Mutating a minibinder against an archaeal 3-isopropylmalate dehydratase small subunit

The target is the small subunit of an archaeal 3-isopropylmalate dehydratase.

Target sequence: MTTKAITGKVLRIFPQDTNTDEIISGKYKYDELDLNKLAVHTFESIDPDFYTDSKQVKNPIIVSAPNFGCGSSREQAPQVIKACGVVCIIAESFARIFYRNGFNIGLPLIECAGVAEKIHRGDELRIDFENGSIGNLTTGEEYDFNPIPAFMQELLDAGGLLKYLKERGGYETD

Starting binder sequence: HPSPEEAVEEFIRDIEEFLRDDPGDISEEEIVRILIKLIEFADSVSDTNRERVIKVLEILEERTSDEYARELLEFVIDMLQ

Structure prediction before any mutation:
């Protein structure tokens, strides 16, 4: 099964160097909170309405300036974003660890030059993974991105690293 | 259910026992099984224990001729750093 396209609406545009503490504070005891309870706190220090708004938008997309997900290595950061219903993050660049952690849980992360200046909150986007393009349905513009590496695409198709490994080994993927 | 420290110790012990039995060329299937166990607790591994886990995975990488298994191991090793 191949993820071919995603259509969604830009919920937010975040600035350069949006870090993992801004995505989800380290003050929460991750072991004691399930993911859905933790997700209500996503971006709470810099955007207190993020969670509420994410539940009112079908297929929300995040757009960001460079270096999204920098700071401490925190696997919960992409997890809470996905739990908010975010279907894709498009950034000018990602911190390396955040990039891998997103694909590990089946969250598409796309690097696209100049995206934070070209796309605005509320724009509707069609992301074509096969051709490596983003169509802005609101403006009519189109942007190219480098195709996702083949292995990362396999992780997306499975829904994450653990599911990918279980499918390859013949185990249940519950 | 073991603590993160107990999960790491059990993981390393199981692999060391597996290697002590001289398994020969380690198959992709065996590598996938090992990685599944690791991934279930990997987000709880301390910095110190990450290094220990990485060393064990590097030994497994040397003991498999399967190119896909090597790519998986390299991906997970890089993930842990």
């Amino acid at each position: 099964m191949t993820t071919k396209a995603i259509t969604g609406k830009v919920l937010r545009i975040f600035p350069q160097d949006t870090n993992t503490d801004e995505i989800i504070s380290g003050k929460y005891k991750y072991d004691e909170l399930d993911l859905n309870k933790l997700a209500v706190h996503t971006f709470e220090s810099i955007d207190p309405d993020f969670y509420t708004d994410s539940k009112q938008v079908k297929n929300p997309i995040i757009v960001s300036a460079p270096n999204f997900g920098c700071g401490s290595s925190r696997e919960q950061a992409p997890q809470v974003i996905k739990a908010c219903g975010v279907v894709c993050i498009i950034a000018e660049s990602f911190a390396r660890i955040f990039y891998r952690n997103g694909f590990n849980i089946g969250l598409p992360l796309i690097e696209c030059a100049g995206v934070a200046e070209k796309i605005h909150r509320g724009d509707e986007l069609r992301i074509d993974f096969e051709n490596g393009s983003i169509g802005n349905l609101t403006t009519g513009e189109e942007y190219d991105f480098n195709p996702i590496p083949a292995f990362m695409q396999e992780l997306l198709d499975a829904g994450g690293l653990l599911k990918y490994l279980k499918e390859r080994g013949g185990y249940e993927t519950d | 259910h073991p603590s993160p420290e107990e999960a790491v110790e059990e993981f390393i012990r199981d692999i060391e026992e597996f290697l002590r039995d001289d398994p020969g060329d380690i198959s992709e299937e065996e590598i996938v099984r090992i990685l599944i166990k690791l991934i279930e607790f990997a987000d709880s591994v301390s910095d110190t224990n990450r290094e220990r886990v990485i060393k064990v995975l590097e030994i497994l990488e040397e003991r498999t001729s399967d190119e896909y298994a090597r790519e998986l191991l390299e991906f997970v090793i890089d993930m842990l750093q």

Every structure and binding effect described here comes from computation, and none has been measured.

Introducing Asp43→Met and Leu72→Gly into the binder is predicted to lower binding sharply. Both sit in helices, Asp43 in the second and Leu72 in the fourth. Asp43 lies close to the target's like-charged Glu75, while Leu72 rests against the target's Phe151 and Leu165. The mutant cannot be placed reliably on the target. Glycine removes a hydrophobic side chain and tends to destabilize helices, which may outweigh any relief from charge repulsion. The starting binder remains the best design so far.

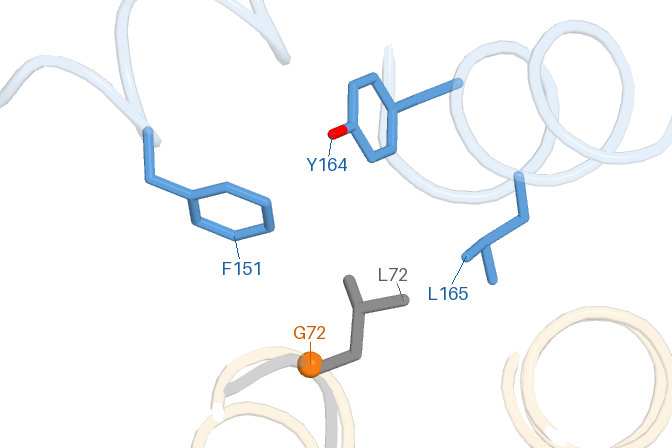
Leu72→Gly, overlaid on the earlier pose near target Phe151, Tyr164 and Leu165, with the old side chain gray, the new one orange and target residues blue. Only one of the repeated predictions is pictured each time, with dashes for its possible hydrogen bonds; the text follows the consensus of the predictions, so the two can differ.

With Leu35→Val and Asp78→Leu, the binder is expected to bind far less tightly. Leu35, in the second helix, only grazes the target's Leu165. Asp78, in the fourth, forms a salt bridge and a backbone hydrogen bond with the target's Arg100. Valine has less reach, and leucine brings greasy bulk to a charged spot, but without a dependable model of the complex either could be responsible. Neither is kept.

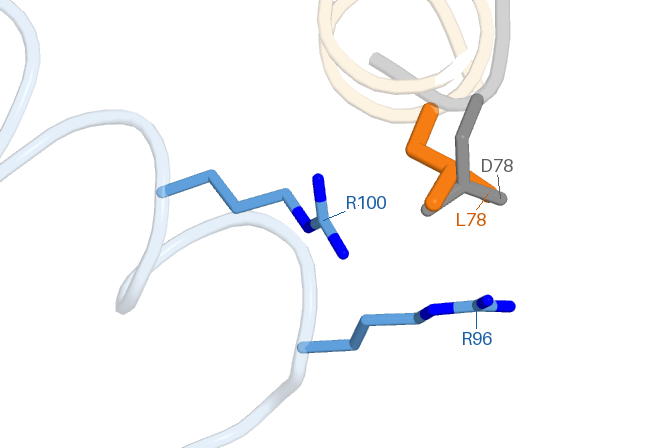
Asp78→Leu beside target Arg96 and Arg100.

The predicted result of Glu28→Trp with Asp43→His is much poorer binding. Glu28, in the second helix, pairs with the target's Arg168, and tryptophan cannot reproduce that salt bridge. Histidine removes the negative charge near the target's Glu75, yet no trustworthy binding arrangement emerges. Both mutations are dropped.

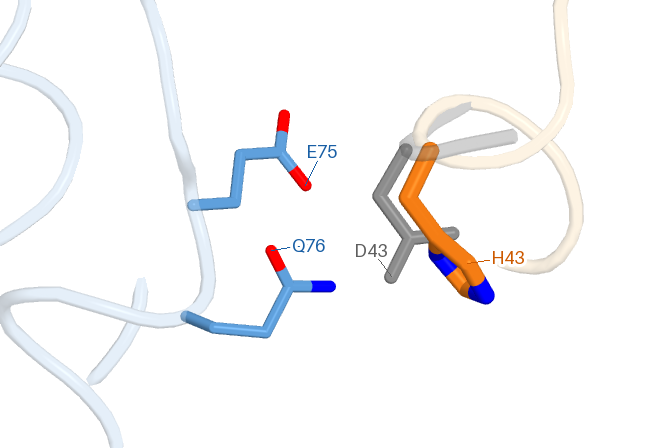
Asp43→His, overlaid on the earlier pose near target Glu75 and Gln76.

Introducing Arg33→Lys, Ile36→Phe and Asp43→Pro, all in the second helix, lowers predicted binding. Arg33 just brushes the target's Tyr171, while Ile36 nestles among its Leu165, Lys166 and Tyr171. The mutant's position on the target is uncertain. Phenylalanine might crowd that niche, and proline might disrupt the helix, since it has no backbone amide hydrogen to donate. The starting binder stays.

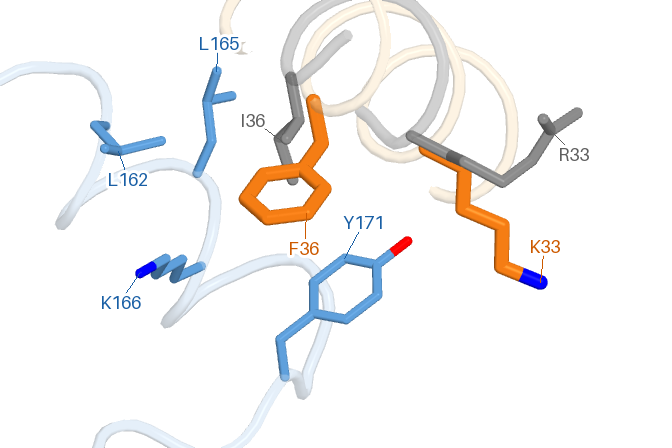
Ile36→Phe and Arg33→Lys with target Leu162, Leu165, Lys166 and Tyr171.

With Leu35→Tyr and Asp43→Thr, the binder is expected to bind much more weakly, and its placement is unreliable. Tyrosine puts a large ring where leucine lightly meets the target's Leu165, and threonine suits helices poorly. These mutations are also set aside. Every replacement of Asp43 has now lost, but always alongside other changes, so it is unclear whether the aspartate itself matters.

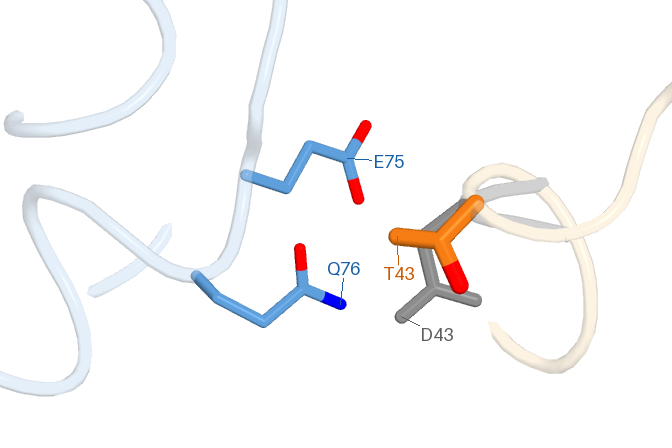
Asp43→Thr, overlaid on the earlier pose near target Glu75 and Gln76.

For Ala42→Leu with Glu71→Gln, the prediction is improved binding. Neither position 42 in the second helix nor position 71 in the fourth touches the target consistently, before or after. The binder's Met79 does gain contact with the target's Leu161. A small adjustment of the helices is conceivable, but the contacts do not really explain the gain. This mutant becomes the best design so far.

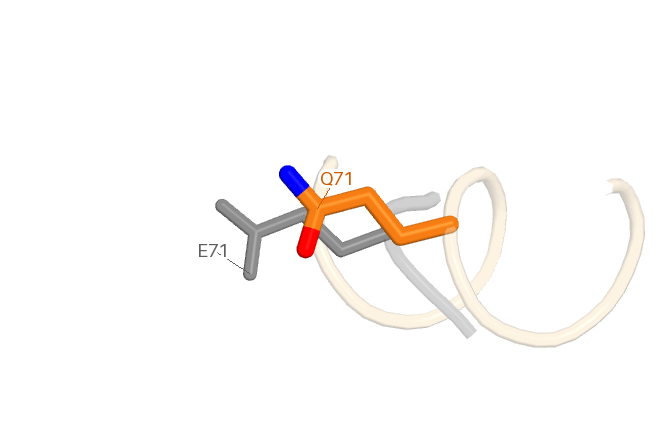
Glu71→Gln, with no target residue close enough to be drawn.

Introducing Val32→Ile and Asp78→Ala raises predicted binding, and the binder shifts on the target. In the second helix, Val32 lay against the target's Leu165, whereas Ile32 meets its Arg168 and Glu172. Asp78 had a salt bridge to the target's Arg96 in the preceding model and a backbone hydrogen bond with its Arg100. Ala78 instead sits against Arg100 and forms a backbone hydrogen bond with the target's Asn101.

The binder's Leu35 and Ile39 now cover the target's Leu165, and its Ile36 moves over to the target's Gly169. A small side chain at 78 may allow this new seating, although the two mutations cannot be credited separately. Both are carried forward.

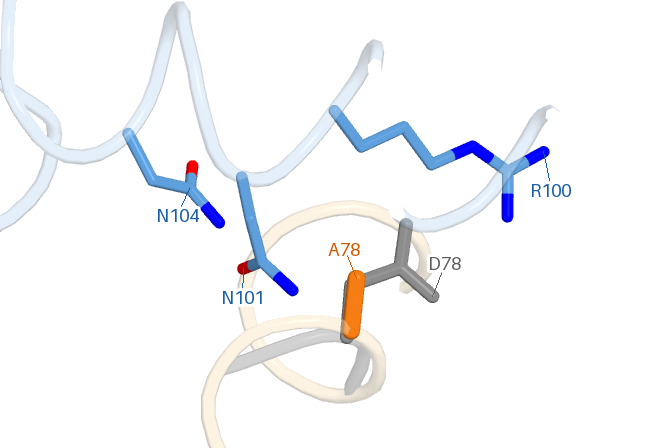
Asp78→Ala near target Arg100, Asn101 and Asn104, with the old binder overlaid on the new pose.

With Leu35→Lys and Arg50→Phe, the binder is expected to bind far less tightly. Leu35 now makes a hydrophobic contact with the target's Leu165, and Arg50, in the third helix, forms a salt bridge with the target's Glu75. The mutant puts charge at the oily contact and removes it from the ionic one. Either could explain why no convincing complex forms, and both are discarded.

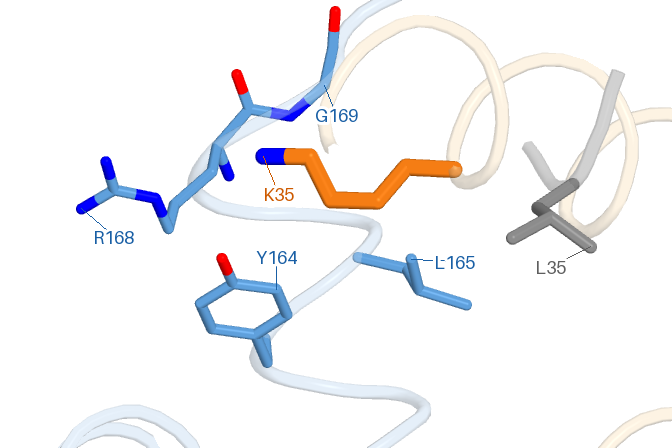
Leu35→Lys with target Tyr164, Leu165, Arg168 and Gly169.

The computed effect of Ile39→Leu is poorer binding. From the second helix, isoleucine touches the target's Leu162, Leu165 and Lys166, while leucine keeps only Leu165. The two side chains are isomers, so this single mutation points to shape: isoleucine, branching nearer the backbone, seems to fill the site better. Ile39 stays.

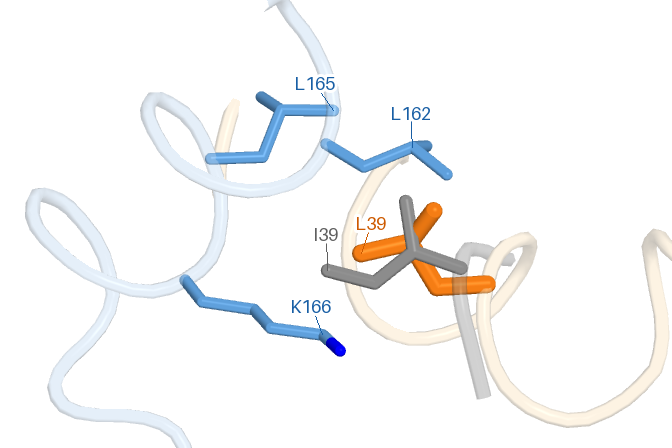
Ile39→Leu with target Leu162, Leu165 and Lys166.

Introducing Tyr68→Glu and Met79→Gln, both in the fourth helix, is predicted to lower binding greatly. Tyr68 leans on the target's Phe151 and hydrogen bonds to its Glu154, and Met79 lies against its Asn104, Leu161 and Leu162. The binder shifts, with Glu68 forming a salt bridge to the target's Arg168 and Gln79 a hydrogen bond to Asn104. These polar links apparently fail to repay the lost hydrophobic contact, which includes that of the binder's Ile39 with the target's Leu165. Neither mutation is kept.

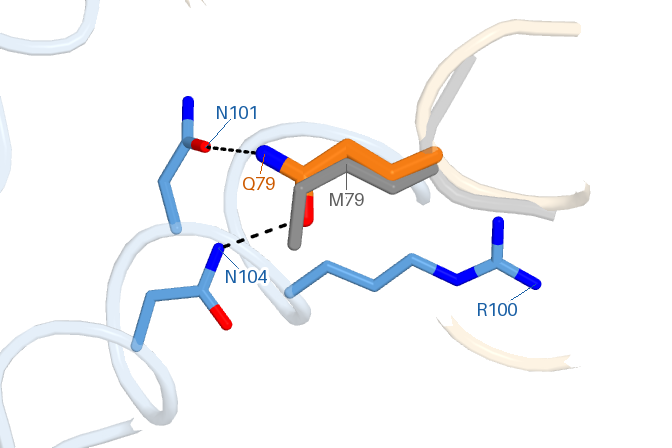
Met79→Gln near target Arg100, Asn101 and Asn104, with the old binder overlaid on the new pose.

With Phe75→Met, the binder is expected to bind about as tightly as before. Phe75, in the fourth helix, sits among the target's Arg100, Asn104, Phe151, Met152 and Leu155, with a backbone hydrogen bond to Asn104. Flexible methionine preserves all of this and also reaches the target's Leu161. The aromatic ring therefore looks dispensable, but with no clear gain, the best design so far keeps Phe75.

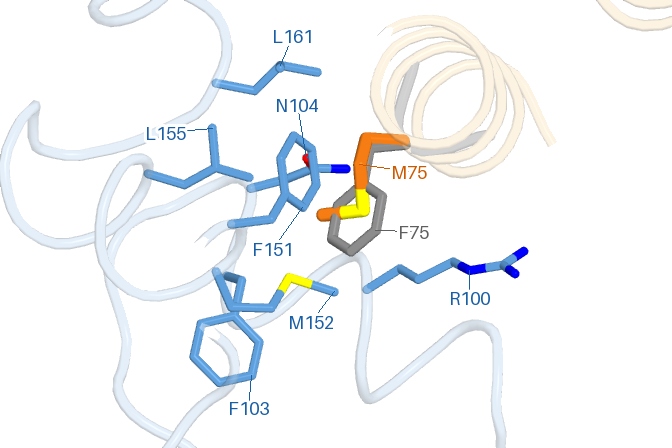
Phe75→Met among target Arg100, Phe103, Asn104, Phe151, Met152, Leu155 and Leu161.

For Glu28→Ile with Ala78→Asn, the prediction is much poorer binding, without a credible docked structure. Isoleucine forfeits the salt bridge from Glu28 to the target's Arg168. Asparagine adds bulk where Ala78 fits against the target's Arg100 and Asn101. Both explanations agree with earlier mutants at these positions, though neither is isolated. The pair is dropped.

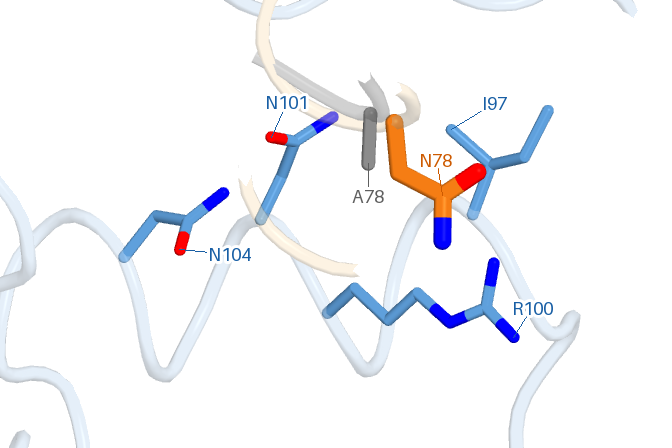
Ala78→Asn, overlaid on the earlier pose near target Ile97, Arg100, Asn101 and Asn104.

Introducing Ile32→Val, Leu72→Met and Phe75→Asn raises predicted binding. Restored Val32 still touches the target's Arg168 but leaves its Glu172. Met72 retains leucine's contacts with the target's Phe151 and Tyr164 and extends to its Leu165. Asn75 gives up the target's Met152 and Leu155, but meets its Leu161 and adds hydrogen bonds to its Arg100 and Asn104. The binder's Gln71 now hydrogen bonds to Arg100 as well.

Position 75 borders both oily and polar groups, and a small amide may serve the polar side while Met72 covers the hydrophobic surface nearby. The gain belongs to the combination, which becomes the best design so far.

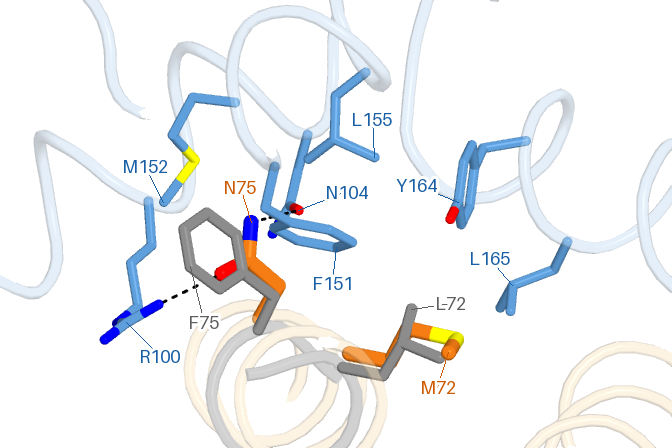
Phe75→Asn and Leu72→Met with target Arg100, Asn104, Phe151, Met152, Leu155, Tyr164 and Leu165.

With Glu29→Met and Glu74→Asn, the binder is expected to bind about as well as before. Glu29, in the second helix, has no lasting contact with the target, and methionine only skims its Arg168 and Gly169. In the fourth helix, Asn74 lies against the target's Arg100 just as Glu74 does. So little changes that both sites appear tolerant, and the glutamates stay.

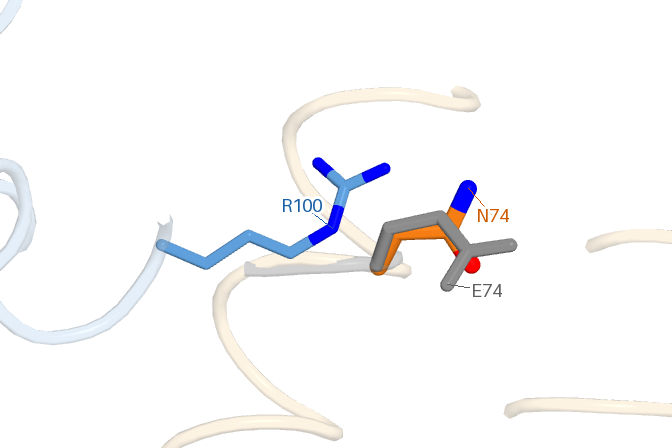
Glu74→Asn beside target Arg100.

The computed effect of Ile36→Asn is improved binding. Isoleucine rests against the target's Leu165 and Gly169. Asparagine instead hydrogen bonds to the backbone of Leu165 and touches the target's Tyr171. Backbone carbonyls near the end of a helix often lack partners, and an amide can supply one where a hydrocarbon cannot, which plausibly explains the gain. This single mutation joins the best design so far.

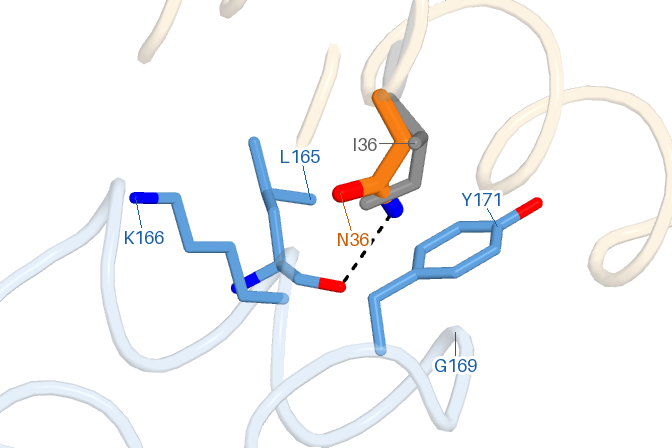
Ile36→Asn with target Leu165, Lys166, Gly169 and Tyr171.

Introducing Val32→Ile and Met72→Gln is predicted to lower binding steeply, leaving the binder's placement in doubt. Val32 touches the target's Arg168, while Met72 lies among its Phe151, Tyr164, Leu165 and Arg168. Isoleucine at 32 appeared in an earlier improved design, so suspicion falls mainly on glutamine, which resembles methionine in length but brings a polar tip into a largely hydrophobic site. Neither mutation is kept.

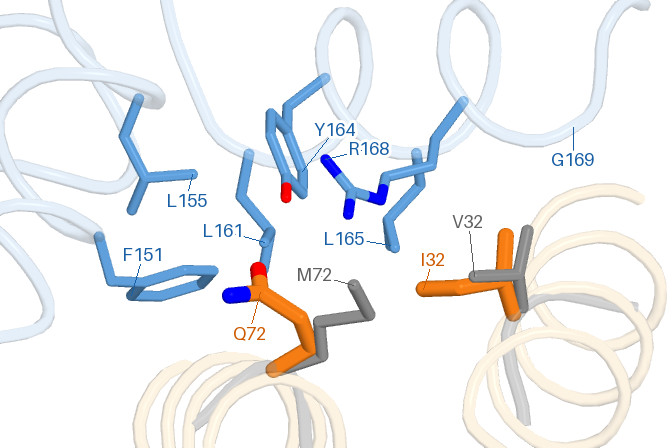
Met72→Gln and Val32→Ile, overlaid on the earlier pose near target Phe151, Leu155, Leu161, Tyr164, Leu165, Arg168 and Gly169.

The best design overall carries Ile36→Asn, Ala42→Leu, Glu71→Gln, Leu72→Met, Phe75→Asn and Asp78→Ala. It is predicted to bind far better than the starting binder, and its interface is modelled with confidence.

Final binder sequence: HPSPEEAVEEFIRDIEEFLRDDPGDISEEEIVRILNKLIEFLDSVSDTNRERVIKVLEILEERTSDEYARQMLENVIAMLQ

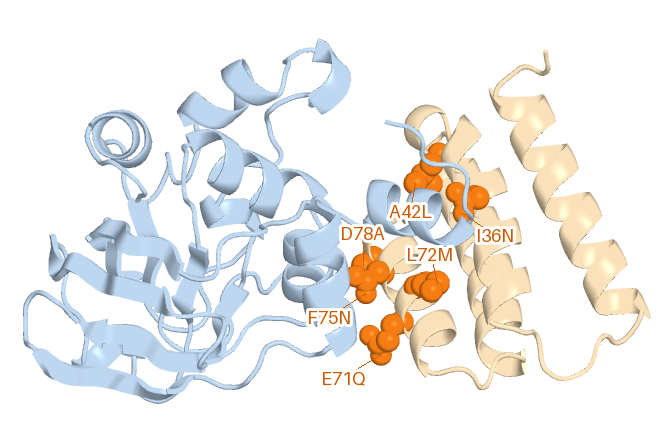
The whole final complex, with the target pale blue, the binder pale orange and the side chains that differ from the start as orange spheres.

The predictions favor a binder whose second and fourth helices cover the target's Phe151, Leu161, Leu162, Tyr164 and Leu165 with well-fitted hydrophobic side chains. The binder's Leu35, Ile39, Tyr68, Met72 and Met79 do this work, and at 39 isoleucine is specifically preferred to leucine.

Around that patch, the predictions favor polar partners. The best-supported is the binder's Asn36, bonded to the backbone of the target's Leu165. The binder's Gln71 and Asn75 hydrogen bond to the target's Arg100, Asn75 also engages its Asn104, and small Ala78 lets the backbone meet its Asn101. Salt bridges link the binder's Glu28 to the target's Arg168 and its Arg50 to the target's Glu75. The binder's Glu74 pairs with the target's Arg96 and Arg100, though its charge seems dispensable.

The predictions argue against glycine or glutamine at binder position 72, replacing Leu35, Tyr68 or Met79 with polar residues, leucine or asparagine at 78, and giving up the charges at 28 and 50. These warnings come from combined mutations, so they are less certain than the lessons at positions 36 and 39.